Target, a HotDog ACOT-type domain from an Acetobacter protein: MQTAPVGDVTIRVIAMPENTNPAGDIFGGWIISQMDLAAGSVATQRARAKTVTIAMDAVSFHAPVAVGDELTVYTSIGKIGRTSLTINIEAWARPRRDPGLRLVTKGRFVFVAVDENNKPTPVPEQV

Starting binder, a nanobody: QVQLVESGGGLVQAGGSLRLSCAASGRFARIIVMGWFRQAPGKERDIVAAILWEDGLTYYADSVKGRFTISRDNAKNTVYLQMNSLKPEDTAVYYCNAIVIGKGGPPFELSWGQGTQVTVSS

This is the structural model for those sequences.
């Protein structure tokens, strides 16, 4: 059982009513969008180039998010290929009056670095 | 909900070819990305190829570059994977994957096909 987040805090946001589906539940798609924004930021920074999401793999939902929960997205860089970056992502929620965190979603997103012509370009060596 | 239906898998000798297809149907606003993953026994599922729907940008894993070609038919919401020069190490279950914008705006929806077996005999 995982008891603590893995990775660096990349996004912290409060779930709001506008993020709900018609039944009043926070959209899983909204959570995935926050994960994509966080992972894309990390991928772009590492690639020093525009990156585009080409895959969202190993997405697993573990707990719901309620309106008012603080969603924190943690990222870590995984595999780096010639033009691609895999980013490991965890989304954790903290209820508004409770100090405890719970795992909401994990995922592994793949990005490709692209040049100004939207052609795949090598990910540079780390400096 | 998005439904993905794959076809085209099977048994083929090394050096041969297969063409996979995957059609997306159901309720969604638009496709962002479609692609193919594969999972060999005892291994993690890995990306094989992907295509961005709007501009046609393609990505290939290094192990398949030059041998596999991904393409799309926008009118049919269908992605294809042409697999040439197949090797025994290409043996896996191949899964179609889609990232779409759901009805009602920006929330992403993910969908996976049921998978199709590709077996390459030596």
């Amino acid at each position: 059982m995982q008891t603590a987040p893995v990775g660096d805090v990349t996004i912290r946001v409060i779930a709001m009513p506008e993020n709900t589906n018609p039944a009043g539940d926070i959209f899983g798609g909204w959570i995935i969008s926050q994960m994509d924004l966080a992972a894309g930021s990390v991928a772009t920074q590492r690639a020093r180039a525009k990156t585009v999401t080409i895959a969202m793999d190993a997405v697993s939902f573990h707990a719901p998010v309620a309106v008012g929960d603080e969603l924190t997205v943690y990222t870590s860089i995984g595999k780096i290929g010639r033009t691609s970056l895999t980013i490991n992502i965890e989304a954790w929620a903290r209820p508004r009056r409770d100090p405890g965190l719970r795992l909401v979603t994990k995922g592994r997103f793949v990005f490709v670095a692209v040049d100004e012509n939207n052609k795949p370009t090598p990910v540079p060596e780390q400096v | 909900q998005v439904q993905l239906v794959e076809s085209g898998g099977g048994l083929v000798q090394a050096g041969g070819s297969l063409r996979l297809s995957c059609a997306a149907s159901g309720r969604f606003a638009r496709i962002i990305v479609m692609g193919w993953f594969r999972q060999a026994p005892g291994k993690e599922r890995d990306i094989v190829a992907a295509i961005l729907w709007e501009d046609g940008l393609t990505y290939y894993a290094d192990s398949v570059k030059g041998r596999f070609t991904i393409s799309r038919d926008n009118a049919k919401n269908t992605v294809y994977l042409q697999m040439n020069s197949l090797k025994p190490e290409d043996t896996a279950v191949y899964y179609c994957n889609a990232i779409v914008i759901g009805k009602g705006g920006p929330p992403f929806e993910l969908s996976w096909g049921q998978g199709t077996q590709v077996t390459v005999s030596s």

The target site spans a helix (Gly29 to Asp36), a strand (Val52 to Asp57), neighboring strands and loops bearing Phe27, Val59 and Asn118. The binder's CDR3 reaches the helix, while CDR1, CDR2 and the framework lie along the strands. Numbering is sequential along each chain, and every substitution is in the binder. All structures and binding outcomes here are computed, not measured.

Round 1 changes valine 33 to methionine, leucine 57 to threonine and phenylalanine 108 to histidine, which greatly decreases predicted affinity. The original residues touch the target's Ile54, Asn118 and helix, respectively. The variant cannot be placed reliably, so the cause is unresolved.

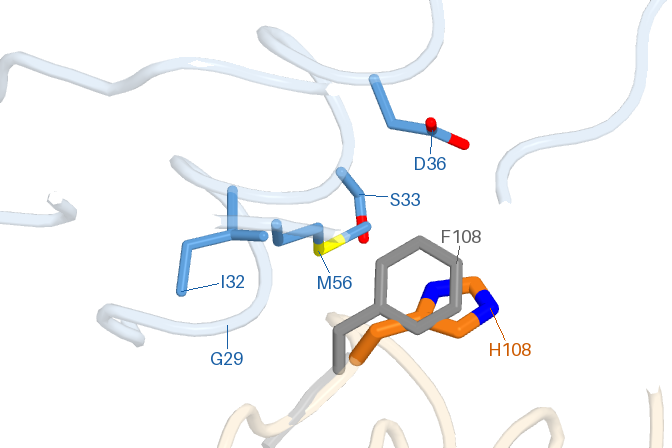
Phenylalanine 108 to histidine, overlaid on the earlier pose near target Ile32, Ser33, Asp36 and Met56, with the old side chain gray, the new orange and target residues blue. Each close-up shows one of several predicted models, with close polar atoms joined by dashes; the description keeps to bonds found in a majority of the models.

Round 2 takes leucine in place of isoleucine 99 in CDR3, and predicted affinity turns out lower. Leu99 keeps target Met56 but loses Ala55, and contacts elsewhere with target Asn118 and Ile32 disappear. Moving the side-chain branch may shift how the binder sits.

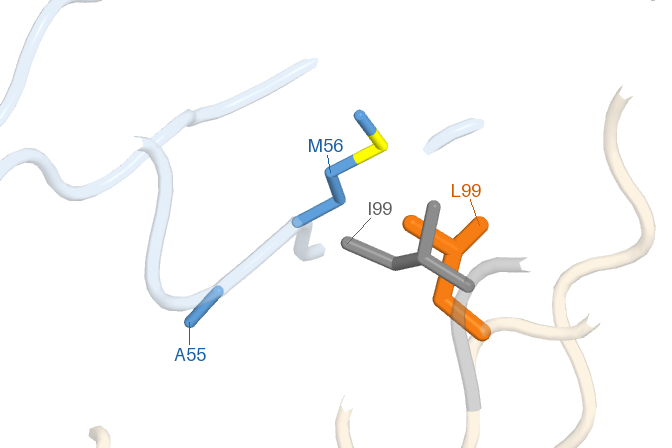
Isoleucine 99 to leucine, beside target Ala55 and Met56.

Round 3 combines leucine 52 to lysine, tyrosine 59 to tryptophan and isoleucine 99 to valine, and is classed as roughly neutral for predicted affinity. Lys52 gives up target Val52 and only grazes Thr53, while Val99 loses target Ala55. Trp59 preserves the aromatic packing and moves its hydrogen bond from target Ser84 to Thr83. Binder Asp46 gains a salt bridge to target Lys79, so gains may offset losses. The baseline stays.

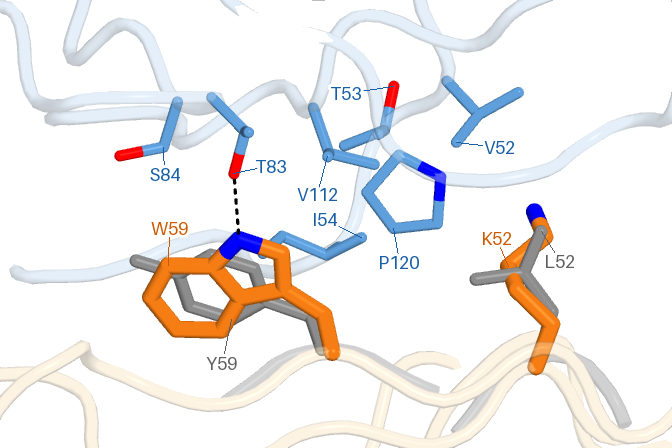
Tyrosine 59 to tryptophan and leucine 52 to lysine, near target Val52, Thr53, Ile54, Thr83 and Ser84.

Round 4, aspartate 55 to glutamate, is expected to bind about as well as the baseline and is not kept. The longer side chain loses the hydrogen bond to target Asn118, and binder Leu110 leaves target Ile32. Neither contact appears essential.

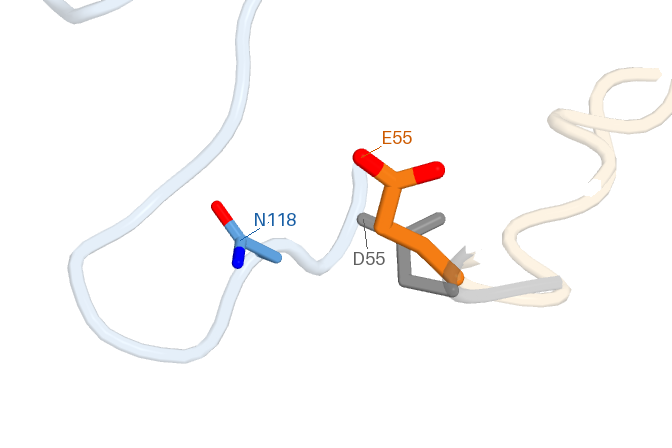
Aspartate 55 to glutamate, with target Asn118.

Round 5 makes leucine 52 to methionine, aspartate 55 to glutamate and leucine 110 to serine. Modelled recognition of the target is far poorer. Met52 still meets target Val52, and Glu55 is tolerated alone, so suspicion falls on Ser110. This small polar residue keeps target Met56 but abandons Ile32 and Val59, while binder Phe108 loses part of its helix contact.

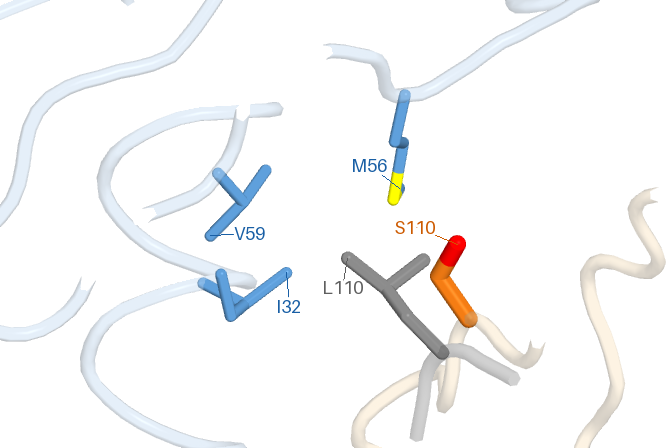
Leucine 110 to serine, beside target Ile32, Met56 and Val59.

Round 6, proline 107 to phenylalanine in CDR3, is predicted to associate more readily than the baseline. Proline rests on target Phe27 and Gly29, and the larger ring keeps both while reaching Trp30. Covering more of this aromatic patch probably explains the gain. Phe107 joins the baseline.

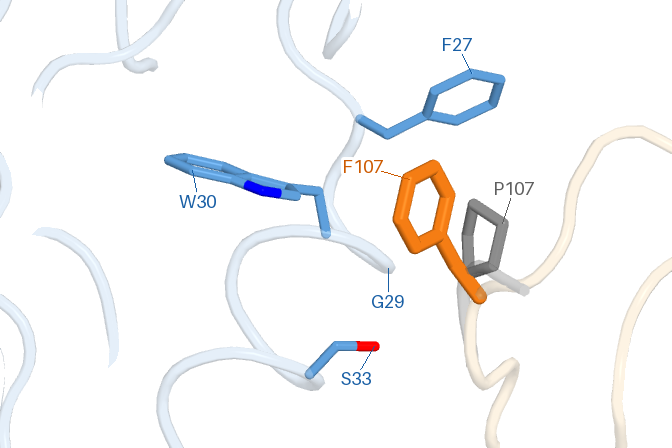
Proline 107 to phenylalanine, with target Phe27, Gly29 and Trp30.

In round 7, changing leucine 110 to lysine sharply decreases predicted affinity. Of the target's Ile32, Met56 and Val59, lysine retains only Val59, and binder Phe108 also loses Ile32. A charged side chain seems ill suited to this hydrophobic patch.

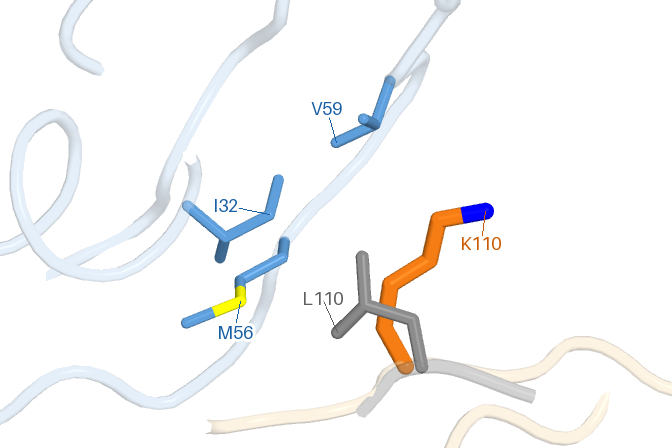
Leucine 110 to lysine, near target Ile32, Met56 and Val59.

Round 8 is phenylalanine 107 to lysine, and computed affinity comes out lower. Lysine touches target Phe27 but releases Gly29 and Trp30. A thin, flexible chain presumably cannot replace the ring's broad face.

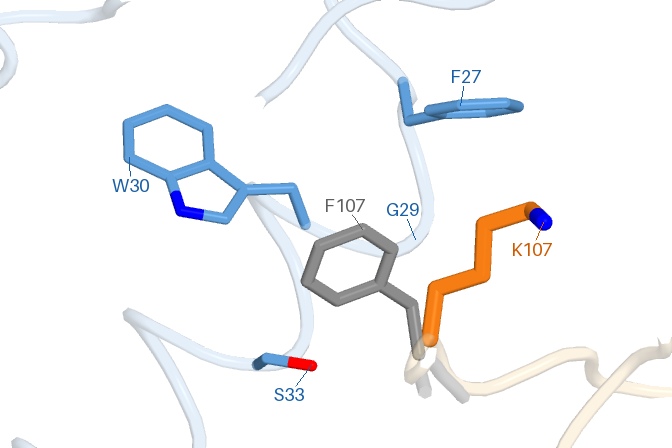
Phenylalanine 107 to lysine, near target Phe27, Gly29 and Trp30.

Round 9, tyrosine 59 to isoleucine in CDR2, is predicted to be strongly affinity-reducing. Isoleucine still meets target Ile54 and Val112 but loses both packing and hydrogen bonding to Ser84. Binder Leu110 also leaves target Ile32. Hydrophobicity alone seems insufficient here without the ring's reach.

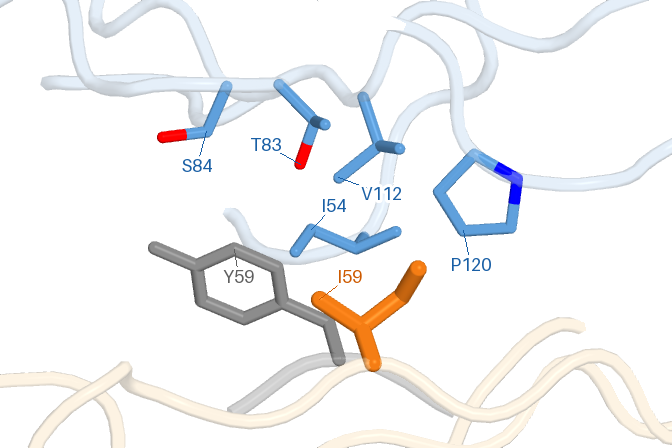
Tyrosine 59 to isoleucine, with target Ile54, Ser84 and Val112.

Round 10 brings valine 33 to isoleucine, alanine 50 to phenylalanine and leucine 52 to tryptophan. The variant is expected to bind far less avidly than the baseline. All enlarge residues facing target Val52 or Ile54, and no dependable binding arrangement emerges. Crowding is plausible but cannot be assigned to one substitution.

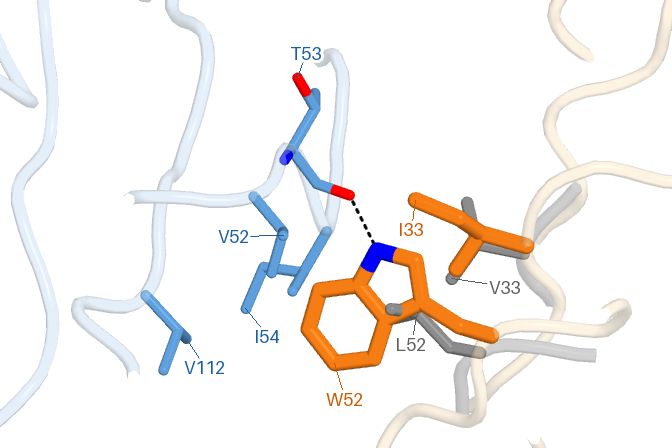
Leucine 52 to tryptophan and valine 33 to isoleucine, near target Val52, Thr53 and Ile54.

Round 11 joins tyrosine 59 to glutamate, isoleucine 99 to leucine and leucine 110 to isoleucine, and predicted recognition is much poorer. Glu59 keeps the hydrogen bond to target Ser84 but sets a charge beside hydrophobic Ile54 and Val112. Leu99, already unfavorable alone, loses target Ala55, and Ile110 loses target Val59. Framework gains, including a salt bridge to target Arg108, do not compensate.

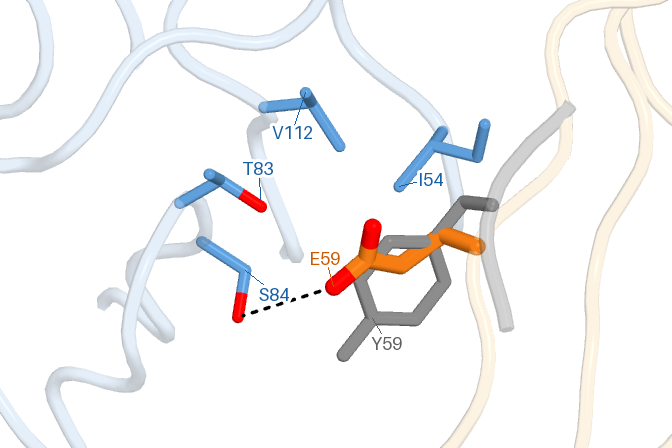
Tyrosine 59 to glutamate, beside target Ile54, Ser84 and Val112.

Round 12 carries leucine 57 to tyrosine, glycine 104 to aspartate and phenylalanine 107 to tyrosine, and is modelled as associating less readily than the baseline. Tyr57 still meets target Asn118, Asp104 skims target Phe27 as glycine does, and Tyr107 covers the same patch as phenylalanine. These contacts do not explain the decline.

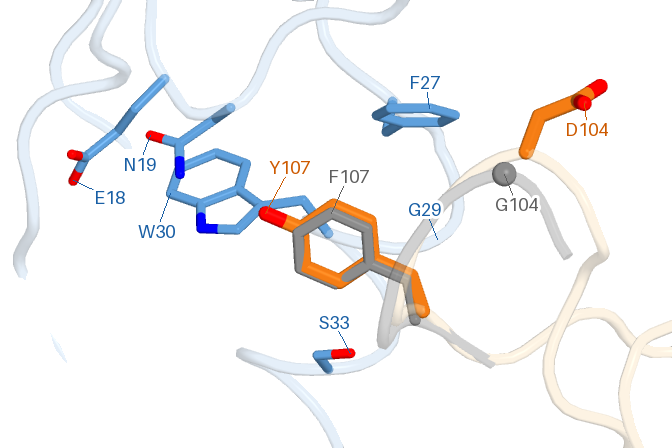
Phenylalanine 107 to tyrosine and glycine 104 to aspartate, near target Phe27, Gly29 and Trp30.

In round 13, leucine 52 to arginine, aspartate 55 to threonine and lysine 103 to leucine together increase predicted affinity. Arg52 keeps target Val52, adds Ile54 and hydrogen-bonds to the Thr53 backbone. Its long stem and polar tip suit an exposed strand, making it the likeliest contributor, though it is not tested alone. Thr55 and Leu103 make no lasting contact. Binder Ala50 settles against target Ile54, while hydrogen bonds to target Asn118 and Ser84 are lost. All three substitutions enter the baseline.

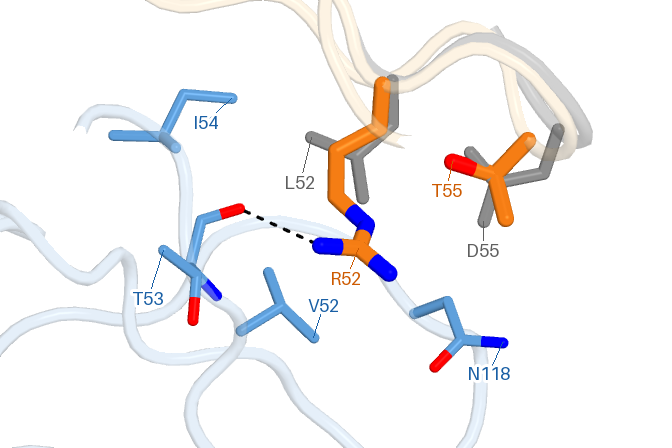
Leucine 52 to arginine and aspartate 55 to threonine, with target Val52, Thr53, Ile54 and Asn118.

Round 14 tries glycine 105 to histidine, phenylalanine 108 to leucine and leucine 110 to valine. Predicted affinity is about unchanged. His105 adds contact with target Phe27. Leu108 keeps target Ile32, Asp36 and a backbone hydrogen bond to Ser33, but no longer packs against Ser33 or Met56. The shorter Val110 loses target Val59. The baseline stays.

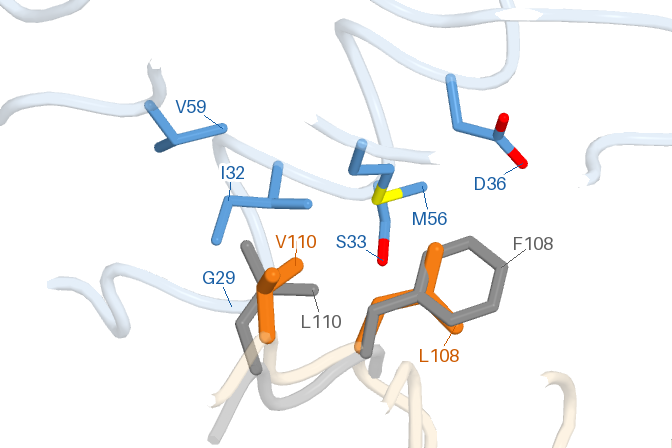
Phenylalanine 108 to leucine and leucine 110 to valine, near target Ile32, Asp36, Met56 and Val59.

Round 15 makes glutamate 54 to aspartate, glycine 105 to histidine and phenylalanine 108 to leucine, and is predicted to be affinity-enhancing. His105 and Leu108 repeat their round 14 contacts, and binder position 54 stays clear of the target. Retaining Leu110 may account for the difference from that round, although an indirect effect of Asp54 remains possible. This variant becomes the baseline.

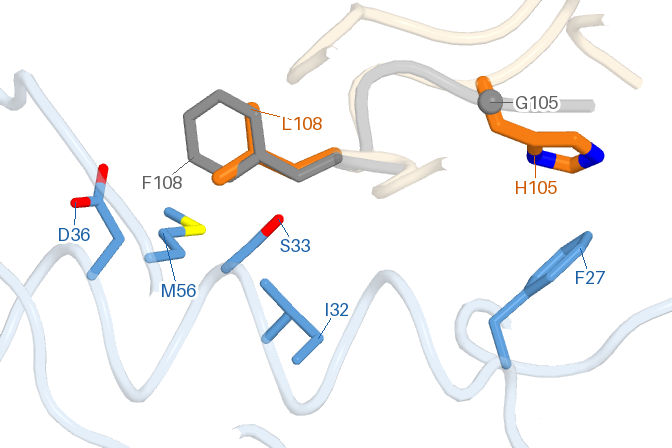
Phenylalanine 108 to leucine and glycine 105 to histidine, with target Phe27, Ile32, Ser33 and Asp36.

Round 16 introduces leucine 57 to valine, isoleucine 99 to arginine and phenylalanine 107 to tryptophan, and is expected to bind much less avidly than the baseline. Val57 trades target Val112 and Pro120 for Val114 and Asn118. Arg99 leaves target Ala55 for Thr53, while Trp107 keeps the aromatic patch. Despite new framework bonds to target Arg108, binder Val33 loses target Ile54 and binder Leu110 loses target Val59. A long, charged residue at 99 may displace this central packing.

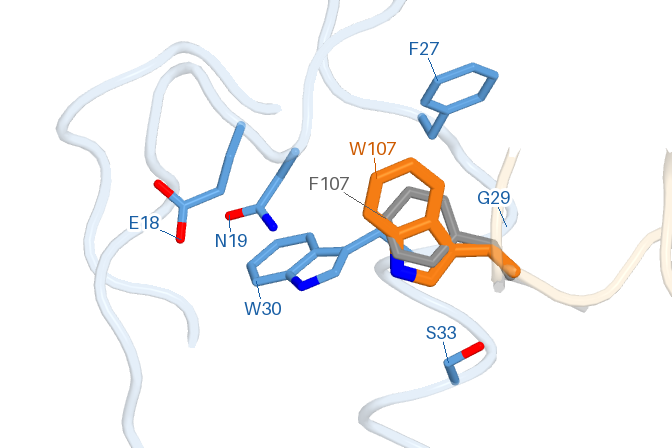
Phenylalanine 107 to tryptophan, beside target Phe27, Gly29 and Trp30.

The best design is the round 15 variant, which carries the substitutions of rounds 6, 13 and 15. It has a confidently modelled interface and is predicted to bind far better than the start.

Final sequence: QVQLVESGGGLVQAGGSLRLSCAASGRFARIIVMGWFRQAPGKERDIVAAIRWDTGLTYYADSVKGRFTISRDNAKNTVYLQMNSLKPEDTAVYYCNAIVIGLGHPFLELSWGQGTQVTVSS

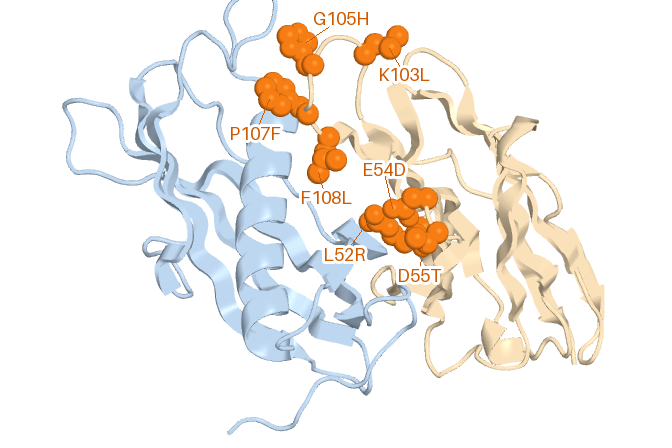
The final complex, target pale blue and binder pale orange, with side chains that differ from the start as orange spheres.

For this target, the predictions favor shape-matched hydrophobic packing. In the binder's CDR3, they favor phenylalanine at 107 over target Phe27, Gly29 and Trp30, isoleucine at 99 against target Ala55 and Met56, and leucine at 110 against target Met56 and Val59. Leucine at 108 on the helix and histidine at 105 by target Phe27 are supported only in combination. In CDR2, they favor an aromatic residue at 59 spanning target Ile54 and Ser84 and, more tentatively, arginine at 52 reaching the target's Thr53 backbone. Binder position 55 tolerates change.

The predictions argue against lysine at binder positions 107 and 110, leucine at 99 and isoleucine at 59. From combined substitutions, they also caution against serine at 110, charge at 59 or 99, and enlarging 33, 50 and 52 together. Added framework salt bridges do not appear to make up for disturbed central packing.